# Designing a nanobody against a PqqD family protein

The target is a PqqD family protein from Geodermatophilus: MTDVLAIEPQGEHQFVVRMSRREETAESWSNLSPGILDDLGVREDDEEVLVRRTVAYLLEHQDVADFPDVVELEDVVATYADYLDVIRSATSR

The starting nanobody, numbered sequentially along its chain, is: EVQLVESGGGLVQTGDSLRLSCAASGSTSSIALMAWFRQAPGKQRELVARVIGSDNIYYADFAKVRFTISRDTAKQTVYLQMSSLRPEDTAVYYCAVAARKTIYWGQGTQVTVSS

Predicted structure:
Amino acid sequence: MTDVLAIEPQGEHQFVVRMSRREETAESWSNLSPGILDDLGVREDDEEVLVRRTVAYLLEHQDVADFPDVVELEDVVATYADYLDVIRSATSR
Amino acid sequence: EVQLVESGGGLVQTGDSLRLSCAASGSTSSIALMAWFRQAPGKQRELVARVIGSDNIYYADFAKVRFTISRDTAKQTVYLQMSSLRPEDTAVYYCAVAARKTIYWGQGTQVTVSS
Repeated sequence: MTDVLAIEPQGEHQFVVRMSRREETAESWSNLSPGILDDLGVREDDEEVLVRRTVAYLLEHQDVADFPDVVELEDVVATYADYLDVIRSATSR
Repeated sequence: EVQLVESGGGLVQTGDSLRLSCAASGSTSSIALMAWFRQAPGKQRELVARVIGSDNIYYADFAKVRFTISRDTAKQTVYLQMSSLRPEDTAVYYCAVAARKTIYWGQGTQVTVSS
């Protein structure tokens, strides 16, 4: 089940995400660094899916009340050692 | 809560410059991102430029050469310096700020560039 209410593209590799869990809501800005997109093989049409998966991943590690105002993929990679493995697993067939 | 006050729009001629300002006030101690967007009649709103923190800057391709975003952290104000304006730049320009788990949006300021 997803806690993500909306993902709104803002232009190249950037999204505003609105989320909710229990009674807390938050809006956050996601910035998908091109280097990480290349490493993951994510094409423009698939960026929204990546954003959704990344937010879902982060919500397993923190609550909405503590969600960052800006999410940069480089920061996620630097903070969470298994993030790339989890994302690659979800996209494998 | 954050309040945004935009200024600097107006009617100008092709080739002119304009400087837009957006001052943030209220609970501004941890503004993570400040941005400019624009929306022309009949078009979707599009990002012009944004700054994360104090120096992580992004420009849309159409803005990369002609526009400069800057942030004054002491005043919590973001500026958009627009040069070599073209009729295609005619739009309402919006300021946006990410802070306190919310994206705040300004009311917009009209920029009109005549040929």

All structures and effects described here come from a structural model and are plausible predictions that no experiment has checked.

Round 1. Q: What happens when the binder takes L33V in CDR1 and I103V in CDR3?

A: The modelled interaction gets much weaker, with no reliable placement on the target. In the starting design, which remains the incumbent (the best so far), Leu33 rests against the target's Trp29 and Val70, and Ile103 against its Val16 and Glu27. Valine is a carbon shorter than either residue, so both patches may lose packing.

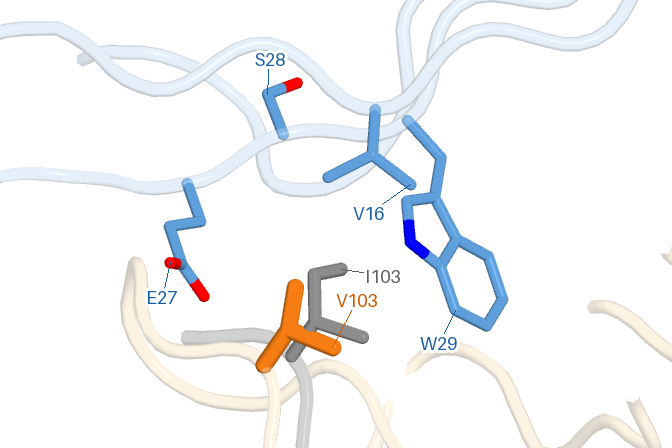
I103V beside the target's Val16, Glu27, Ser28 and Trp29, with the old side chain gray, the new one orange and target residues blue. Dashes in these pictures mark polar contacts in a single prediction; the discussion ignores those that don't recur across predictions.

Round 2. Q: How does the binder fare with L33N and, in CDR3, R100Y?

A: The pair is expected to reduce affinity sharply, and the binding pose becomes uncertain. Asparagine puts a polar amide where leucine offered a nonpolar surface to the target's Trp29 and Val70, a likely mismatch. Arg100 hydrogen-bonds to the target's Asp69 through its backbone, which tyrosine could also do, so its part is unclear.

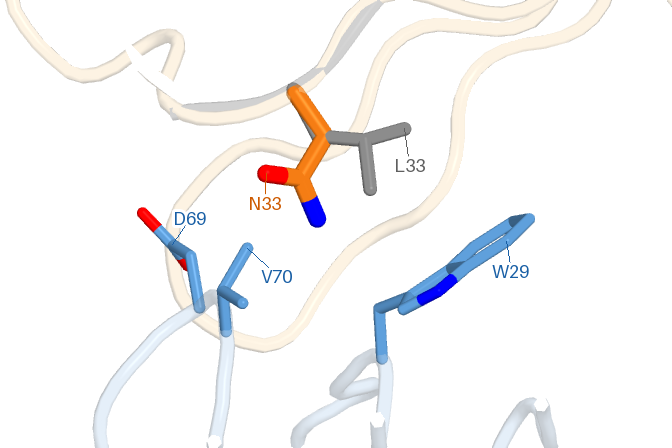
L33N, overlaid on the incumbent's pose, near the target's Trp29, Asp69 and Val70.

Round 3. Q: What do the neighboring CDR3 mutations K101L and T102V do?

A: They greatly weaken the modelled interaction, leaving no trustworthy pose. Lys101 lies against the target's Ala26 and Ala65, pairs backbone to backbone with its Glu27 and makes another backbone hydrogen bond to its Asp69. Thr102 only grazes the target. A branched, uncharged leucine may fit poorly where the long, flexible lysine lay, though either mutation could be responsible.

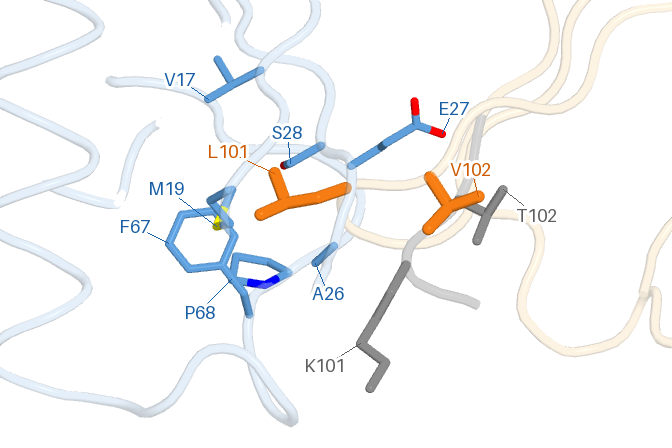
K101L and T102V, overlaid on the incumbent's pose, near the target's Ala26, Glu27, Ser28 and Phe67.

Round 4. Q: What follows from R50Q in CDR2 together with T102N?

A: Predicted affinity falls steeply, and the model cannot settle on a complex. The binder's Arg50 hydrogen-bonds to both Gln14 and Asn31 of the target. Glutamine is shorter and has fewer hydrogen-bond donors, so it may fail to bridge the two. Thr102 has little direct contact to lose, but could affect loop shape.

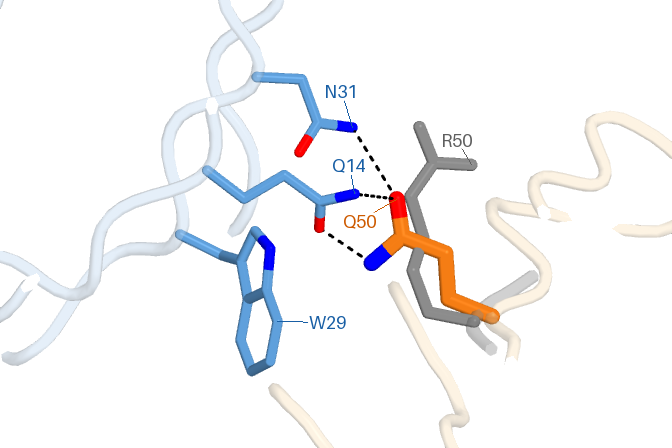
R50Q with the target's Gln14, Trp29 and Asn31.

Round 5. Q: What is the effect of A99I and I103N, both in CDR3?

A: The modelled interaction becomes far weaker, with no dependable pose. Asparagine takes away the nonpolar side chain that Ile103 sets against the target's Val16 and Glu27. Ala99 only brushes the target's Asp69, and a bulkier isoleucine might crowd the loop.

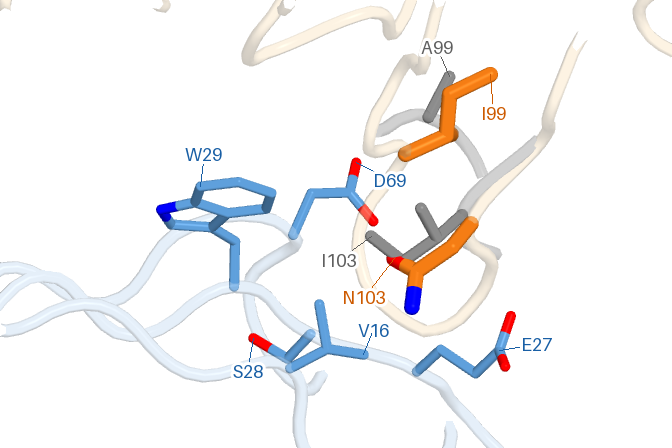
A99I and I103N, overlaid on the incumbent's pose, near the target's Val16, Glu27, Trp29 and Asp69.

Round 6. Q: How do L33I and R100K affect the complex?

A: A large loss of affinity is expected, and again the binder has no clear placement. Lysine keeps the charge of Arg100, and isoleucine the size of Leu33. Isoleucine branches nearer the backbone, however, and may meet the target's Trp29 differently. The contacts do not fully explain so large an effect.

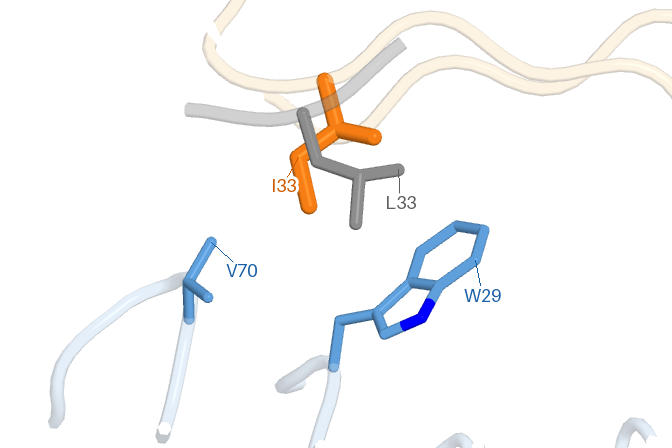
L33I beside the target's Trp29 and Val70.

Round 7. Q: What comes of A98L and R100H in CDR3?

A: The modelled interaction gets stronger, and this variant becomes the incumbent. Ala98 hardly reached the target's Asp69, whereas Leu98 sits against it. His100 loses the backbone hydrogen bond that Arg100 made to that residue. Elsewhere, the binder's Leu47, Arg50 and Tyr58 gain contact with the target's Gln10, Trp29 and Gln14, respectively, while Leu33 leaves the target's Val70 and Tyr58 loses a hydrogen bond to its Glu12. Leucine filling spare room is a plausible cause, though it is not tested alone.

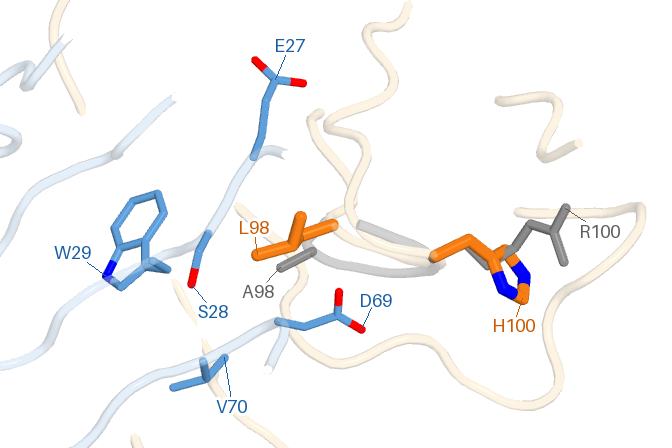
A98L and R100H with the target's Glu27, Ser28, Trp29 and Asp69.

Round 8. Q: What happens with L33D and, in CDR2, Y58R?

A: These mutations are expected to reduce affinity greatly, and no convincing pose emerges. Aspartate brings a charge to the spot where Leu33 covers the target's Trp29, and burying it would probably be costly. Tyr58 contacts the target's Glu12 and Gln14 and hydrogen-bonds to the Glu12 backbone. Arginine could suit that acidic neighbor, so it need not be at fault.

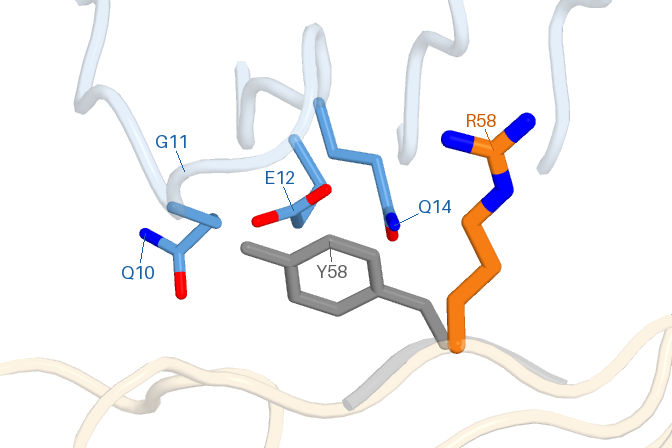
Y58R near the target's Gln10, Glu12 and Gln14.

Round 9. Q: How does the incumbent respond to A32L in CDR1 and I52G in CDR2?

A: Its modelled interaction weakens drastically, and the pose is left in doubt. Ala32 already touches the target's Asp69, so leucine may be too large there. Glycine removes the whole side chain with which Ile52 meets the target's Val70, and may also loosen CDR2.

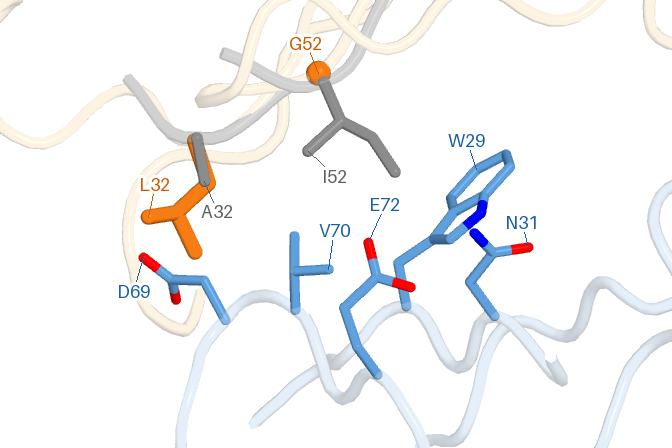
A32L and I52G, overlaid on the incumbent's pose, near the target's Trp29, Asp69, Val70 and Glu72.

Round 10. Q: What results from M34S in CDR1 combined with Y58K?

A: The combination is expected to enhance affinity and is carried forward. Neither Met34 nor Ser34 makes lasting contact with the target. Lys58 keeps tyrosine's hydrogen bond to the backbone of the target's Glu12 and its contact with Gln14. The binder's framework Lys64 gains a salt bridge to Glu12, Arg50 regains its bond to the target's Asn31, and Leu98 reaches the target's Ser28. In exchange, the binder's Phe37, Asn56 and Lys101 lose contacts with the target's Gln10, Glu72 and Asp66, respectively. Positive charge near Glu12 probably helps, but an indirect effect of Ser34 is also possible.

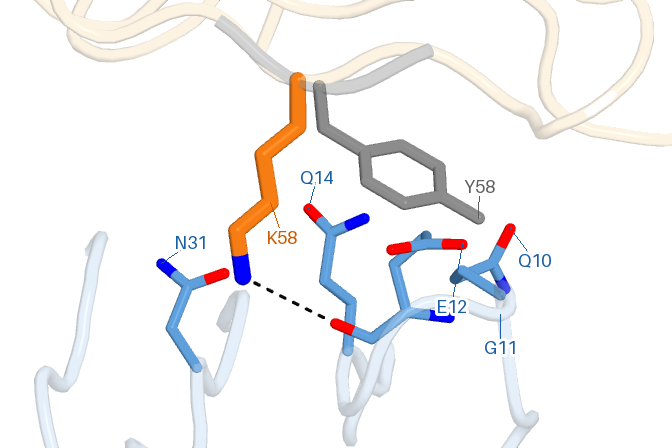
Y58K near the target's Gln10, Glu12, Gln14 and Asn31.

Round 11. Q: What do Y59F in CDR2 and I103V do to this design?

A: The modelled interaction gets much weaker. Phe59, like Tyr59, only skims the target's Glu12. Val103 keeps its contact and backbone hydrogen bond with the target's Glu27 but no longer reaches Val16. The binder's Phe37 recovers the target's Gln10, yet Arg50 lets go of the target's Trp29 and Asn31, and Lys58 of its Gln14. Together with round 1, this suggests that valine is too short at position 103.

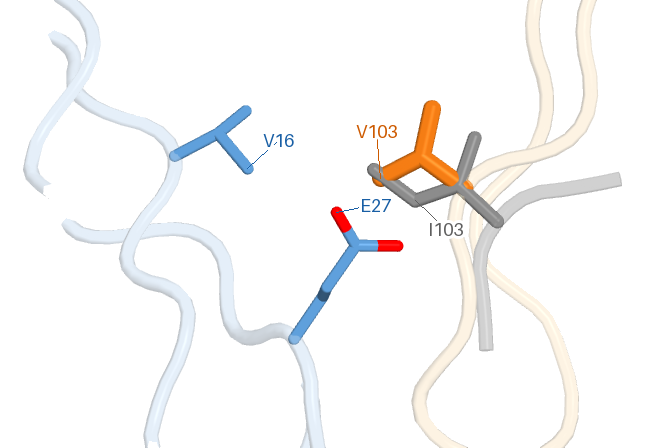
I103V with the target's Val16 and Glu27.

Round 12. Q: What is the result of H100R and I103F in CDR3?

A: Predicted affinity rises, making this the new incumbent. Phe103 keeps isoleucine's contacts with the target's Val16 and Glu27, including the backbone hydrogen bond, and extends to Trp29. The binder's Leu98 now meets the target's Glu27, and Lys101 bonds to the backbone of its Phe67. The restored Arg100 only grazes the target's Asp69, without the backbone bond that His100 had by then formed. The contacts thus point to the larger aromatic ring as the likelier source of the gain.

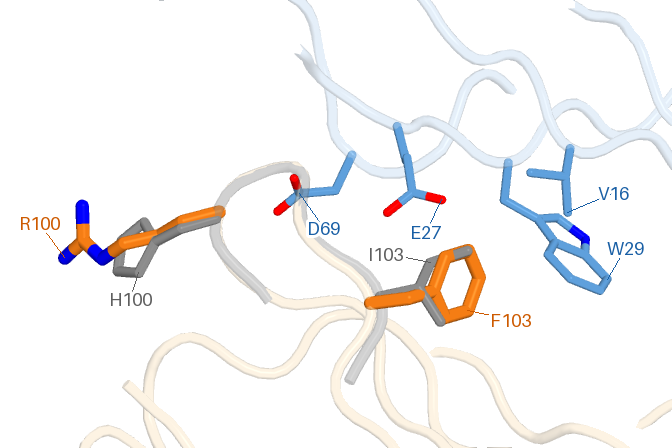
H100R and I103F with the target's Val16, Glu27, Trp29 and Asp69.

Round 13. Q: What happens when CDR3 takes L98I and T102V?

A: The pair is expected to reduce affinity, so the incumbent stays. Leu98 spans the target's Glu27, Ser28 and Asp69. Ile98 keeps Asp69 but trades the other two for Trp29, while the binder's Leu33 regains the target's Val70. Val102 is as marginal a contact as threonine was. Leucine's shape may suit the target's strand at Glu27 and Ser28 better.

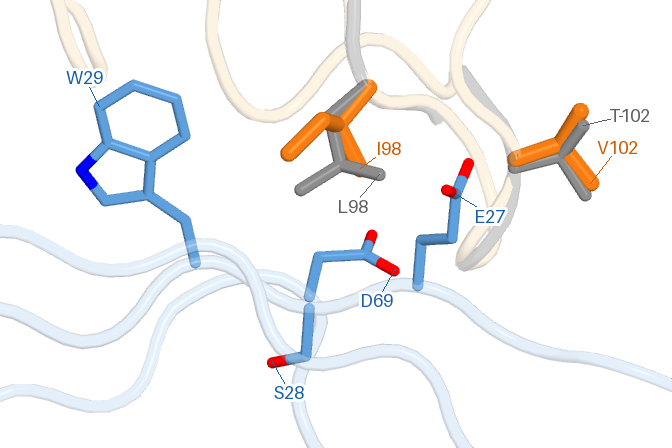
L98I and T102V near the target's Glu27, Ser28, Trp29 and Asp69.

Round 14. Q: And what if L98I is paired with L33F?

A: The modelled interaction gets far weaker. Ile98 shifts its contacts just as in round 13, and Phe33 touches the target's Trp29 as leucine did, adding no new partner. Further off, the binder's Arg50 loses the target's Asn31, Lys58 loses its Gln14, and the salt bridge from Lys64 to its Glu12 breaks. The bulkier ring may nudge the binder out of position.

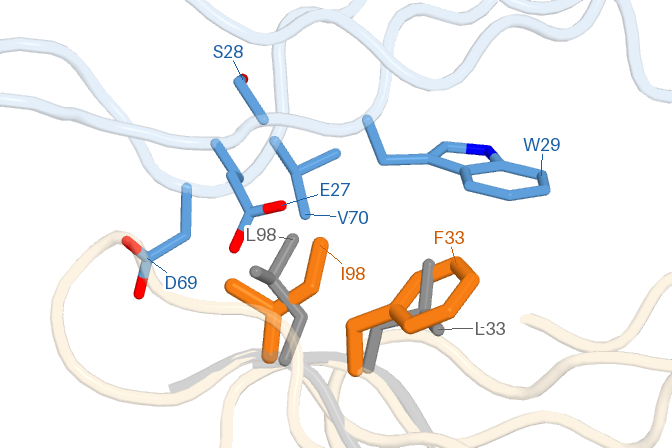
L33F and L98I with the target's Glu27, Ser28, Trp29, Asp69 and Val70.

Round 15. Q: How does the design fare with I52L and T102Y?

A: A large drop in affinity is expected. Leu52 does not hold the contact that Ile52 makes with the target's Val70, and Tyr102 loses even threonine's faint touch on the target's Glu27. The binder's Lys101 also parts from the target's Phe67, and Arg50 from its Asn31. Isoleucine's branching may be what reaches Val70, while tyrosine may disturb the loop beside Lys101.

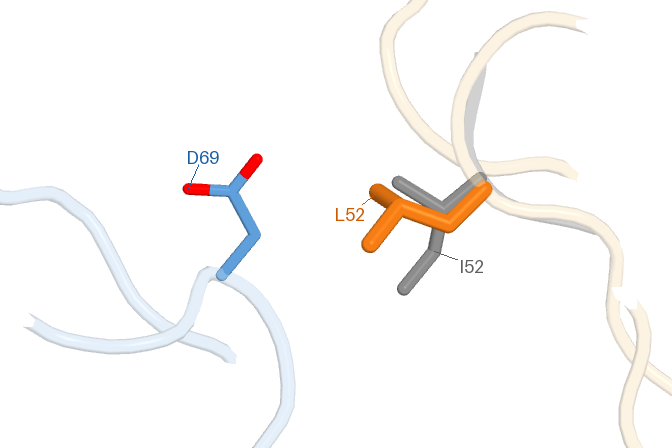
I52L, with the earlier binder overlaid on the new pose, near the target's Asp69.

Round 16. Q: What follows from R50A and F103Y?

A: The modelled interaction is much weaker, and no reliable pose remains. Alanine cannot supply Arg50's hydrogen bonds to the target's Gln14 and Asn31 or its contact with Trp29. Tyrosine adds a hydroxyl to the ring lying against the target's Val16, Glu27 and Trp29, where it may lack room or a partner. Either change could account for the loss.

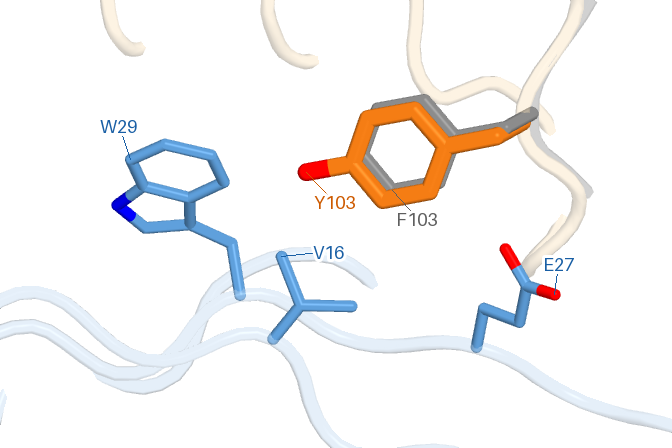
F103Y with the target's Val16, Glu27 and Trp29.

The best design overall is the incumbent from round 12. It carries M34S, Y58K, A98L and I103F, with position 100 back to arginine. Its interface is modelled with confidence, and its predicted affinity is far above that of the starting design.

Its sequence is: EVQLVESGGGLVQTGDSLRLSCAASGSTSSIALSAWFRQAPGKQRELVARVIGSDNIKYADFAKVRFTISRDTAKQTVYLQMSSLRPEDTAVYYCAVLARKTFYWGQGTQVTVSS

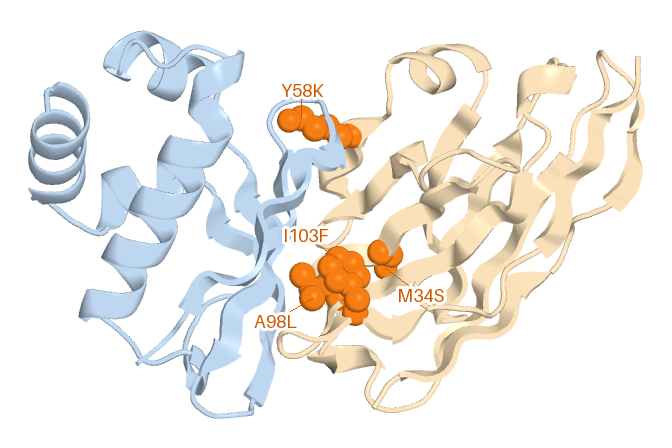
The final complex, with the target pale blue, the binder pale orange and side chains that differ from the start shown as orange spheres.

What does this target want from a binder? Because mutations always come in pairs here, preferences at single positions are inferences. The predictions favor a largely nonpolar cover over the target's Trp29, made from the binder's Leu33, Phe37, Leu47 and Phe103, with the last also reaching the target's Val16. Along the target's strand at Glu27, they favor leucine at binder position 98 and backbone hydrogen bonds from positions 101 and 103, with the long Lys101 extending to the target's Ala65 and Phe67.

On the polar side, they favor Arg50 bridging the target's Gln14 and Asn31, and lysines at binder positions 58 and 64 near its Glu12. A small Ala32 suits the target's Asp69, and Ile52 suits its Val70.

The predictions argue against replacing the binder's Leu33, Arg50 or Ile52, even with similar residues, and against isoleucine at 98 or a short or polar side chain at 103. The binder's Thr102 is also best kept: it makes little contact, but every variant that changes it has lower predicted affinity.